User: The target is a bacterial DUF3291 domain-containing protein, and the site is a stretch of beta strands with neighbouring loops and helices. The binder is a nanobody.

Target: MYVSVTGLKPKGFMGWIRFWVLTIPASRHAQNAEGVLLCAFTSRHHVQHTLTVWQSKDHMLAYRSSPNHVRAMQHFSKIGSGKVYGYETNAMPDWDEALAAWDQHGQEH

Starting binder: DVQLVESGGGLVQAGGSLRLSCAASGFTDSILLMYWGRQAPGKGREWVSGIIMPGGRKAYASSVKGRFTISRDNAKNTLYLQMNNLKPEDTALYYCARIDEGPPFNFVQYWGQGTQVTVSS

Backbone model:
Amino acid sequence: MYVSVTGLKPKGFMGWIRFWVLTIPASRHAQNAEGVLLCAFTSRHHVQHTLTVWQSKDHMLAYRSSPNHVRAMQHFSKIGSGKVYGYETNAMPDWDEALAAWDQHGQEH
Amino acid sequence: DVQLVESGGGLVQAGGSLRLSCAASGFTDSILLMYWGRQAPGKGREWVSGIIMPGGRKAYASSVKGRFTISRDNAKNTLYLQMNNLKPEDTALYYCARIDEGPPFNFVQYWGQGTQVTVSS
Repeated sequence: MYVSVTGLKPKGFMGWIRFWVLTIPASRHAQNAEGVLLCAFTSRHHVQHTLTVWQSKDHMLAYRSSPNHVRAMQHFSKIGSGKVYGYETNAMPDWDEALAAWDQHGQEH
Repeated sequence: DVQLVESGGGLVQAGGSLRLSCAASGFTDSILLMYWGRQAPGKGREWVSGIIMPGGRKAYASSVKGRFTISRDNAKNTLYLQMNNLKPEDTALYYCARIDEGPPFNFVQYWGQGTQVTVSS
């Protein structure tokens, strides 16, 4: 399995509103993607996190390069800055594990 | 008040079959994922199979694909794992788990105590 963790800090109150307007339809697209096992969200210390779990890294990469995802990322990039981290695992992660990895190893976008 | 109870484990010879059951009770939230995991003696936890909601798509770890079949009975709120052509390497504590959509901005994971499966050579 492959885990992808993102964190985005929306700019201001309007950024926060726009984040949720974009996230609801994006989550539906992610949950229907080939090979996805989980798509979940949390907010921690004013950072909006997305956790996706995939059967393989190849499934995640195919989703990430899809037209729907590319279009969604263009909109998200206008509302804030963030980091992304991915890793291989044999077990379903919890939030504490995934966010610790993201915080320590995450790469800027 | 939420509970996951596994049953159906036991001792079986290599090549044999077992059917695991997981009865769920007390849950009120929407389901994101229902799955089976396992933990062999002295090893970490391992994903086995899951049903992804919505849509009910089924997924399997490569080590069990073609031998194990996951299913759900919504009326009985029960998750099943049919395990065929069992191998000694399948020996583990098998646990049922589910991830629910919790309060806004969170998910909640639950798992049961597990049921032992032992495959003799």

How do they meet?

Model: Binder W47 and I52 rest against target L37, while CDR1 and CDR3 cover target L38 and M92. Numbering is sequential along each chain, not by an antibody scheme. All structures and binding changes here are computed predictions rather than measurements.

User: Binder P104, in CDR3, has no stable target contact. Does P104->F hurt or help binding?

Model: It is predicted to help, and this variant becomes the current lead. The ring only grazes target W20 and F41, but its neighbours rearrange. Binder F105 takes over from N106 in a backbone hydrogen bond with target F41, binder N106 bonds to target T42, and binder F107 reaches target L38. Binder W47 loses target M92 and binder R57 loses target Q31, so the gain may come from a better-seated CDR3.

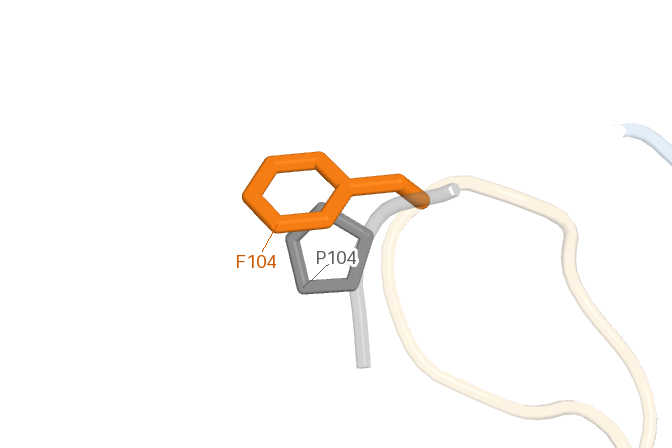
P104->F is shown with the old side chain gray and the new orange; target residues, blue in close-ups, are too distant to appear. In every panel, a dashed line is a polar contact in that particular model; some don't hold up in repeat predictions, and the text doesn't count them.

User: Binder R57, in CDR2, hydrogen-bonds to the backbone of target V36. What would happen with R57->Y?

Model: Predicted binding would weaken sharply. No reliable pose emerges, so the new contacts are unknown. Tyrosine probably cannot reproduce arginine's flexible reach and hydrogen-bond donors.

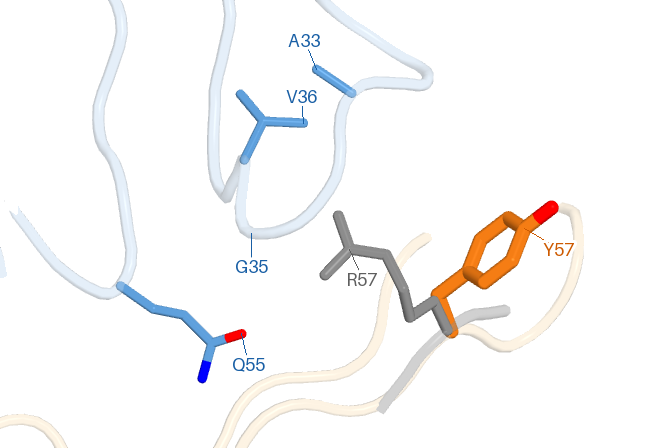
R57->Y is overlaid on the earlier pose beside target A33, G35, V36 and Q55.

User: Binder Y35, in CDR1, rests against target M92. Does Y35->L raise binding?

Model: No, it greatly lowers predicted binding and leaves the pose uncertain. Aromatic rings pair well with methionine, and the smaller leucine may fail to fill that space.

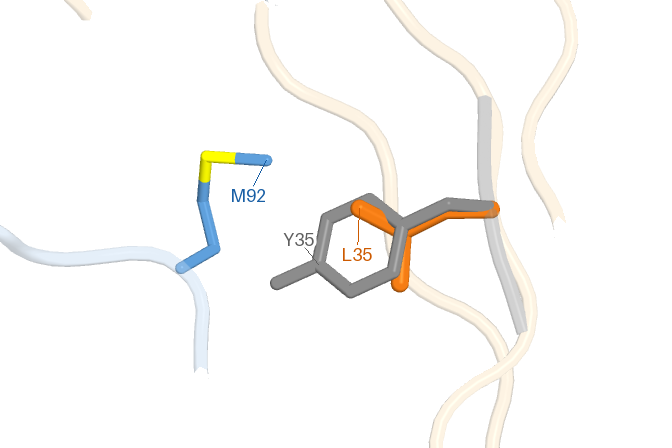
Y35->L is overlaid on the earlier pose beside target M92.

User: Binder F105 touches target W20, I24 and F41, while binder N106 hydrogen-bonds to target T42 and W95. What is the consequence of F105->I + N106->Y?

Model: Reduced binding is predicted. Isoleucine keeps the packing and backbone bond with target F41 but loses target W20 and I24. Tyrosine leans on target T42 without either hydrogen bond. Both losses could matter, and this variant cannot separate them.

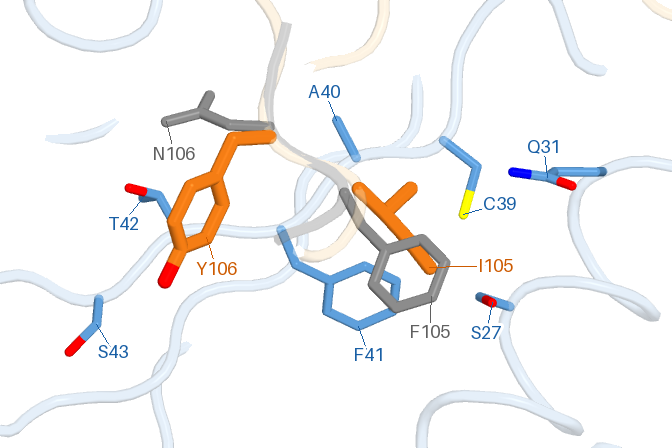
F105->I + N106->Y is shown with target S27, Q31 and C39 through S43.

User: Binder I52, in CDR2, sits against target L37. Which binds more strongly, I52->M or the current lead?

Model: Neither; they look equivalent in the prediction, so isoleucine stays. Methionine touches target V36 as well as L37, suggesting that extra hydrophobic reach adds little here.

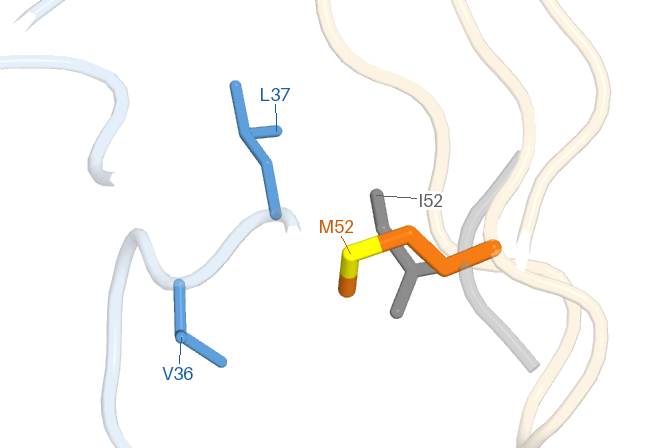
I52->M is shown beside target V36 and L37.

User: Binder F105 and N106 engage the target strand at F41 and T42. Does F105->G + N106->G compromise recognition?

Model: Yes, predicted recognition suffers. Binder G105 only skims those residues, and the backbone bond to target F41 shifts to binder G106. Although binder W47 regains target M92, lost side-chain contacts and a floppier loop probably outweigh that.

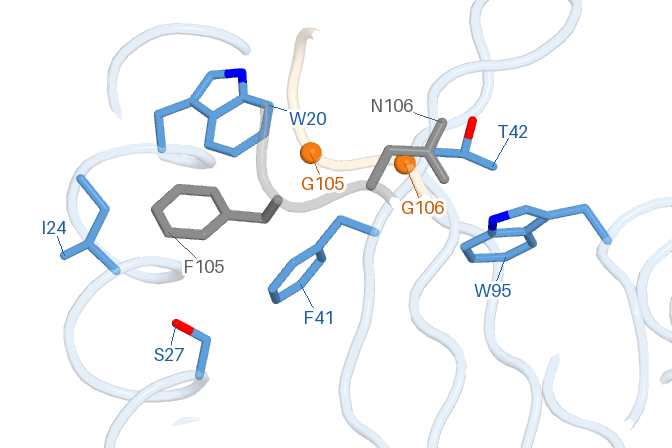
F105->G + N106->G is shown with target W20, I24, S27, F41, T42 and W95.

User: Does R57->V, replacing the binder's hydrogen-bond donor to target V36, hurt or help?

Model: It is predicted to hurt badly, with no dependable pose. Valine is short and its side chain cannot hydrogen-bond, which fits a need for arginine's polar reach.

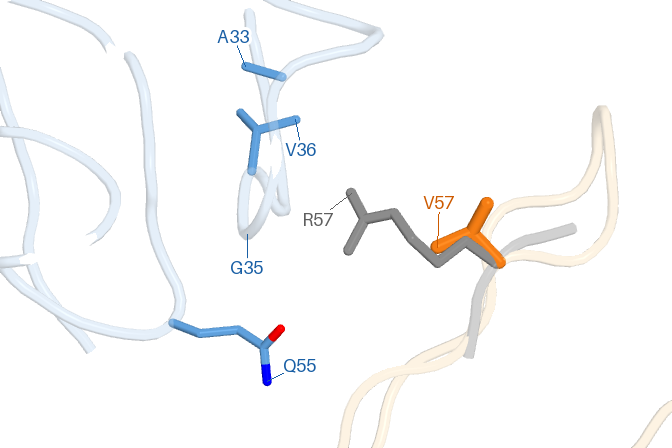
R57->V is overlaid on the earlier pose near target A33, G35, V36 and Q55.

User: Binder I52 contacts target L37, and binder F105 contacts target W20, I24 and F41. Suppose I52->V + F105->L were introduced?

Model: Binding would be expected to improve, and both mutations join the current lead. The smaller side chains keep the same partners, and the backbone bond to target F41 survives. They may fit more comfortably, but the contacts do not explain the gain, and neither mutation can be credited alone.

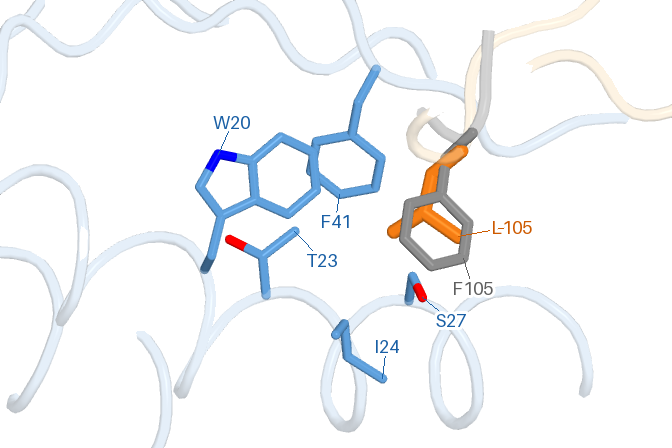
The F105->L mutation is shown among target W20, T23, I24, S27 and F41.

User: Binder N106 still hydrogen-bonds to target T42 and W95. Does N106->I raise binding?

Model: No, predicted binding falls steeply. Isoleucine merely brushes target F41 and T42, and a contact gained between binder L33 and target M92 does not compensate. This single mutation suggests that asparagine's small polar amide is important.

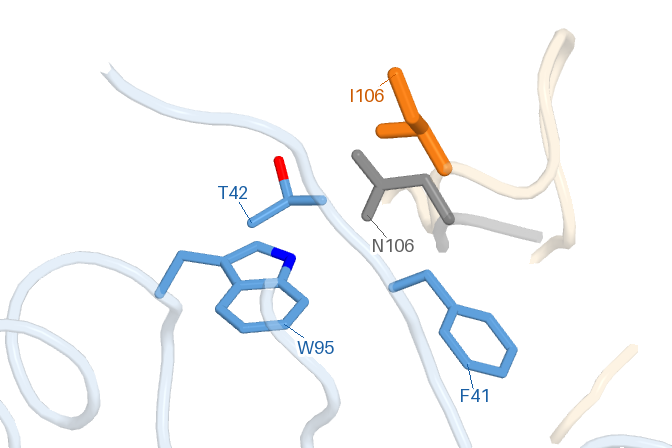
N106->I is shown beside target F41, T42 and W95.

User: Binder V108, in CDR3, makes no lasting target contact. What does V108->K mean for binding?

Model: Predicted binding is essentially unaltered, and valine stays. Lysine finds no steady partner either, which probably explains the tolerance.

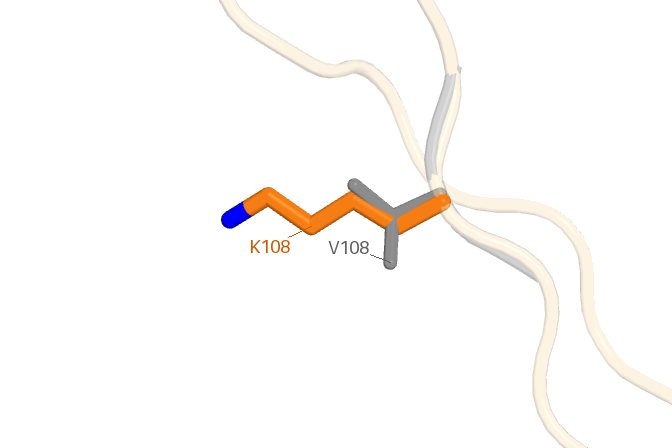
V108->K is shown with no target residue near enough to draw.

User: Binder R57 now lies against target G35 and hydrogen-bonds to target Q55 and the V36 backbone. How does R57->E rank against the current lead?

Model: The current lead is predicted to bind far more strongly. The variant adopts a different pose, with glutamate against target W20. A carboxylate cannot donate hydrogen bonds to a backbone carbonyl, so the original anchor is probably lost.

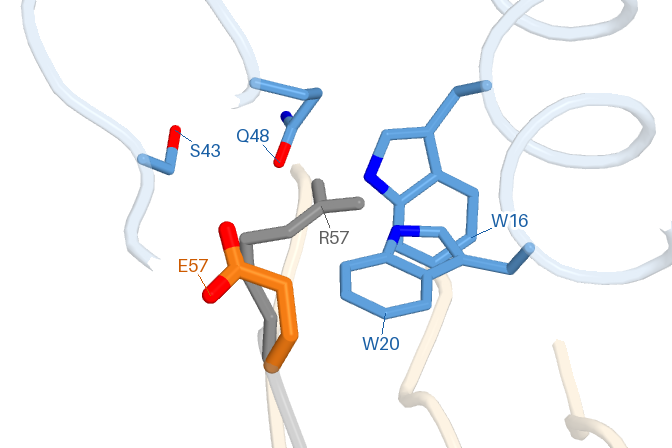
R57->E is shown with the earlier binder overlaid on the new pose, near target W16, W20, S43 and Q48.

User: Binder F107, in CDR3, nestles among target L38, A40, L51 and W95, while binder R57 holds target G35, V36 and Q55. Does R57->S + F107->V compromise recognition?

Model: Yes, severely in the prediction, and no trustworthy pose remains. Shrinking the phenylalanine may leave a hydrophobic gap, but other replacements of binder R57 are very damaging alone, so the cost of F107->V is unknown.

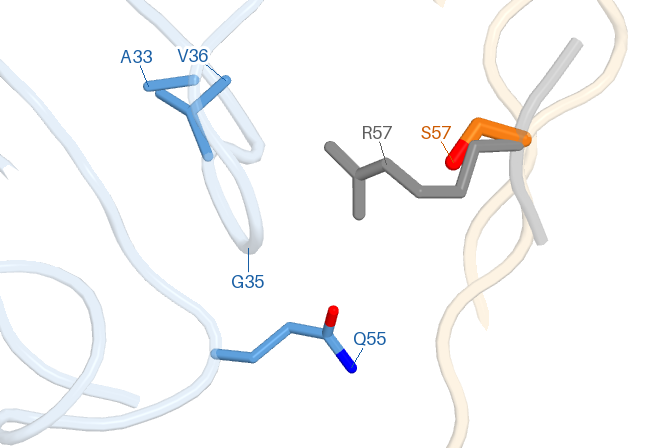
The R57->S mutation is overlaid on the earlier pose beside target A33, G35, V36 and Q55.

User: Binder E101, in CDR3, has no consistent target partner. Does E101->R hurt or help?

Model: It helps predicted binding and enters the current lead. Arginine hydrogen-bonds to the backbone of target C39, probably because it offers the length and donor groups that glutamate lacks.

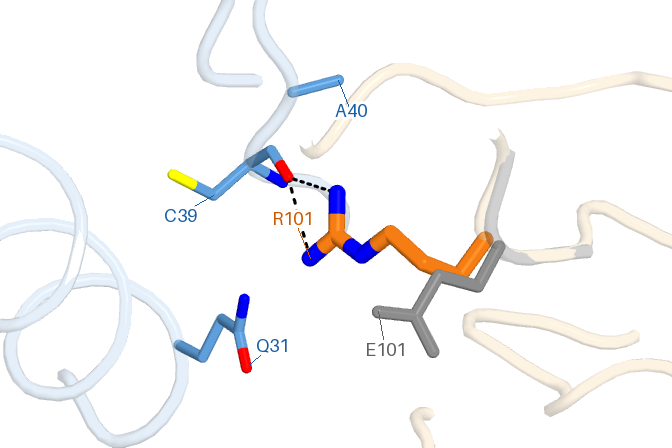
E101->R is shown with target Q31, C39 and A40.

User: Binder S30, in CDR1, makes no steady contact with the target. What would S30->N do?

Model: Little change in binding would be expected, so serine stays. Asparagine also finds no lasting partner, suggesting that this position lies outside the working interface.

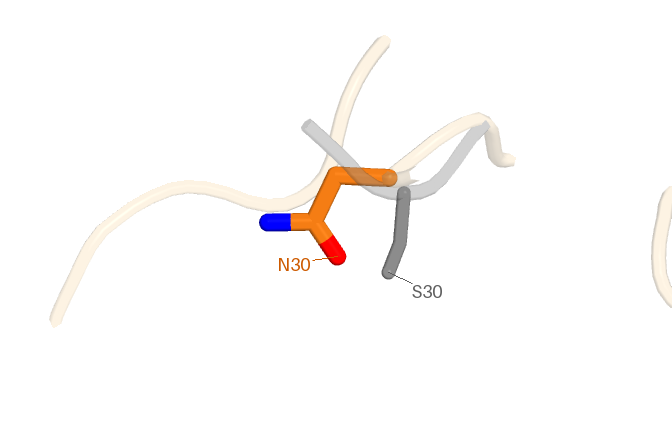
S30->N is shown with no target residue close enough to appear.

User: Binder F104 now rests on target W20, and binder N106 touches target F41 while bonding to T42 and W95. Does F104->Y + N106->V raise binding?

Model: No, it lowers predicted binding greatly. Tyrosine has no stable contact, valine only grazes target F41, T42 and W95, and binder R101 loses its bond to target C39. The result resembles N106->I, pointing to the missing amide, though tyrosine may contribute.

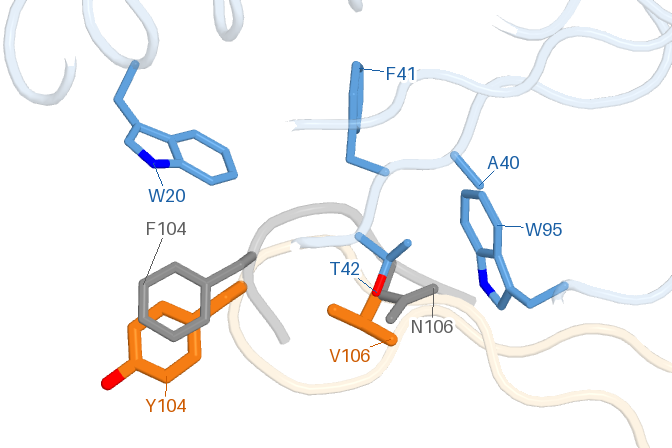
F104->Y + N106->V is shown with target W20, A40, F41, T42 and W95.

User: Binder V108 still lacks a steady target contact. What follows from V108->K now that the binder carries R101?

Model: Predicted binding is again about the same, and valine is kept. Lysine still engages nothing consistently, so its charge seems to matter little in either background.

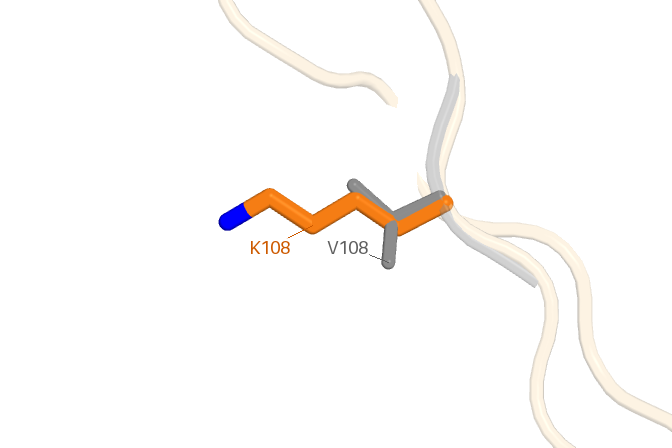
V108->K is shown in the R101 binder, with no target residue within drawing range.

User: Which design is best overall, and what does this target want from a binder?

Model: The best carries I52->V + E101->R + P104->F + F105->L. It is predicted to bind far better than the start, with a confidently modelled interface.

Final binder: DVQLVESGGGLVQAGGSLRLSCAASGFTDSILLMYWGRQAPGKGREWVSGIVMPGGRKAYASSVKGRFTISRDNAKNTLYLQMNNLKPEDTALYYCARIDRGPFLNFVQYWGQGTQVTVSS

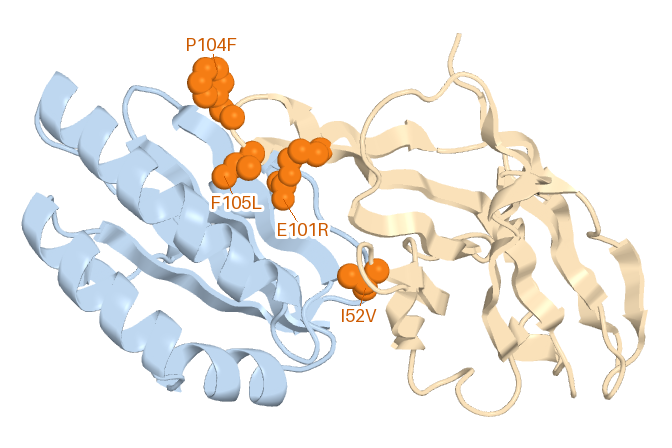
The whole final complex shows the target in pale blue, the binder in pale orange and side chains differing from the start as orange spheres.

The predictions favor a hydrophobic centre flanked by well-placed hydrogen bonds. Binder L32, Y35, W47, V52 and I99 cover target L37, L38 and M92, while binder F107 sits among target L38, A40, L51 and W95. An aromatic ring appears preferable at binder position 35, whereas 52 accepts several aliphatic side chains. Phenylalanine at binder 104 and leucine at 105, the latter introduced alongside V52, suit the surface around target W20, with binder 105 pairing backbone to backbone with target F41.

For the polar contacts, they favor arginine at binder 57 and 101, reaching the target backbone at V36 and C39, and asparagine at binder 106, bonding to target T42 and W95. They argue against replacing binder R57, trading N106 for a hydrophobic residue, shrinking Y35 to leucine, or stripping 105 and 106 to glycine. The mutations at binder 30 and 108, which find no target partner, offer no predicted gain.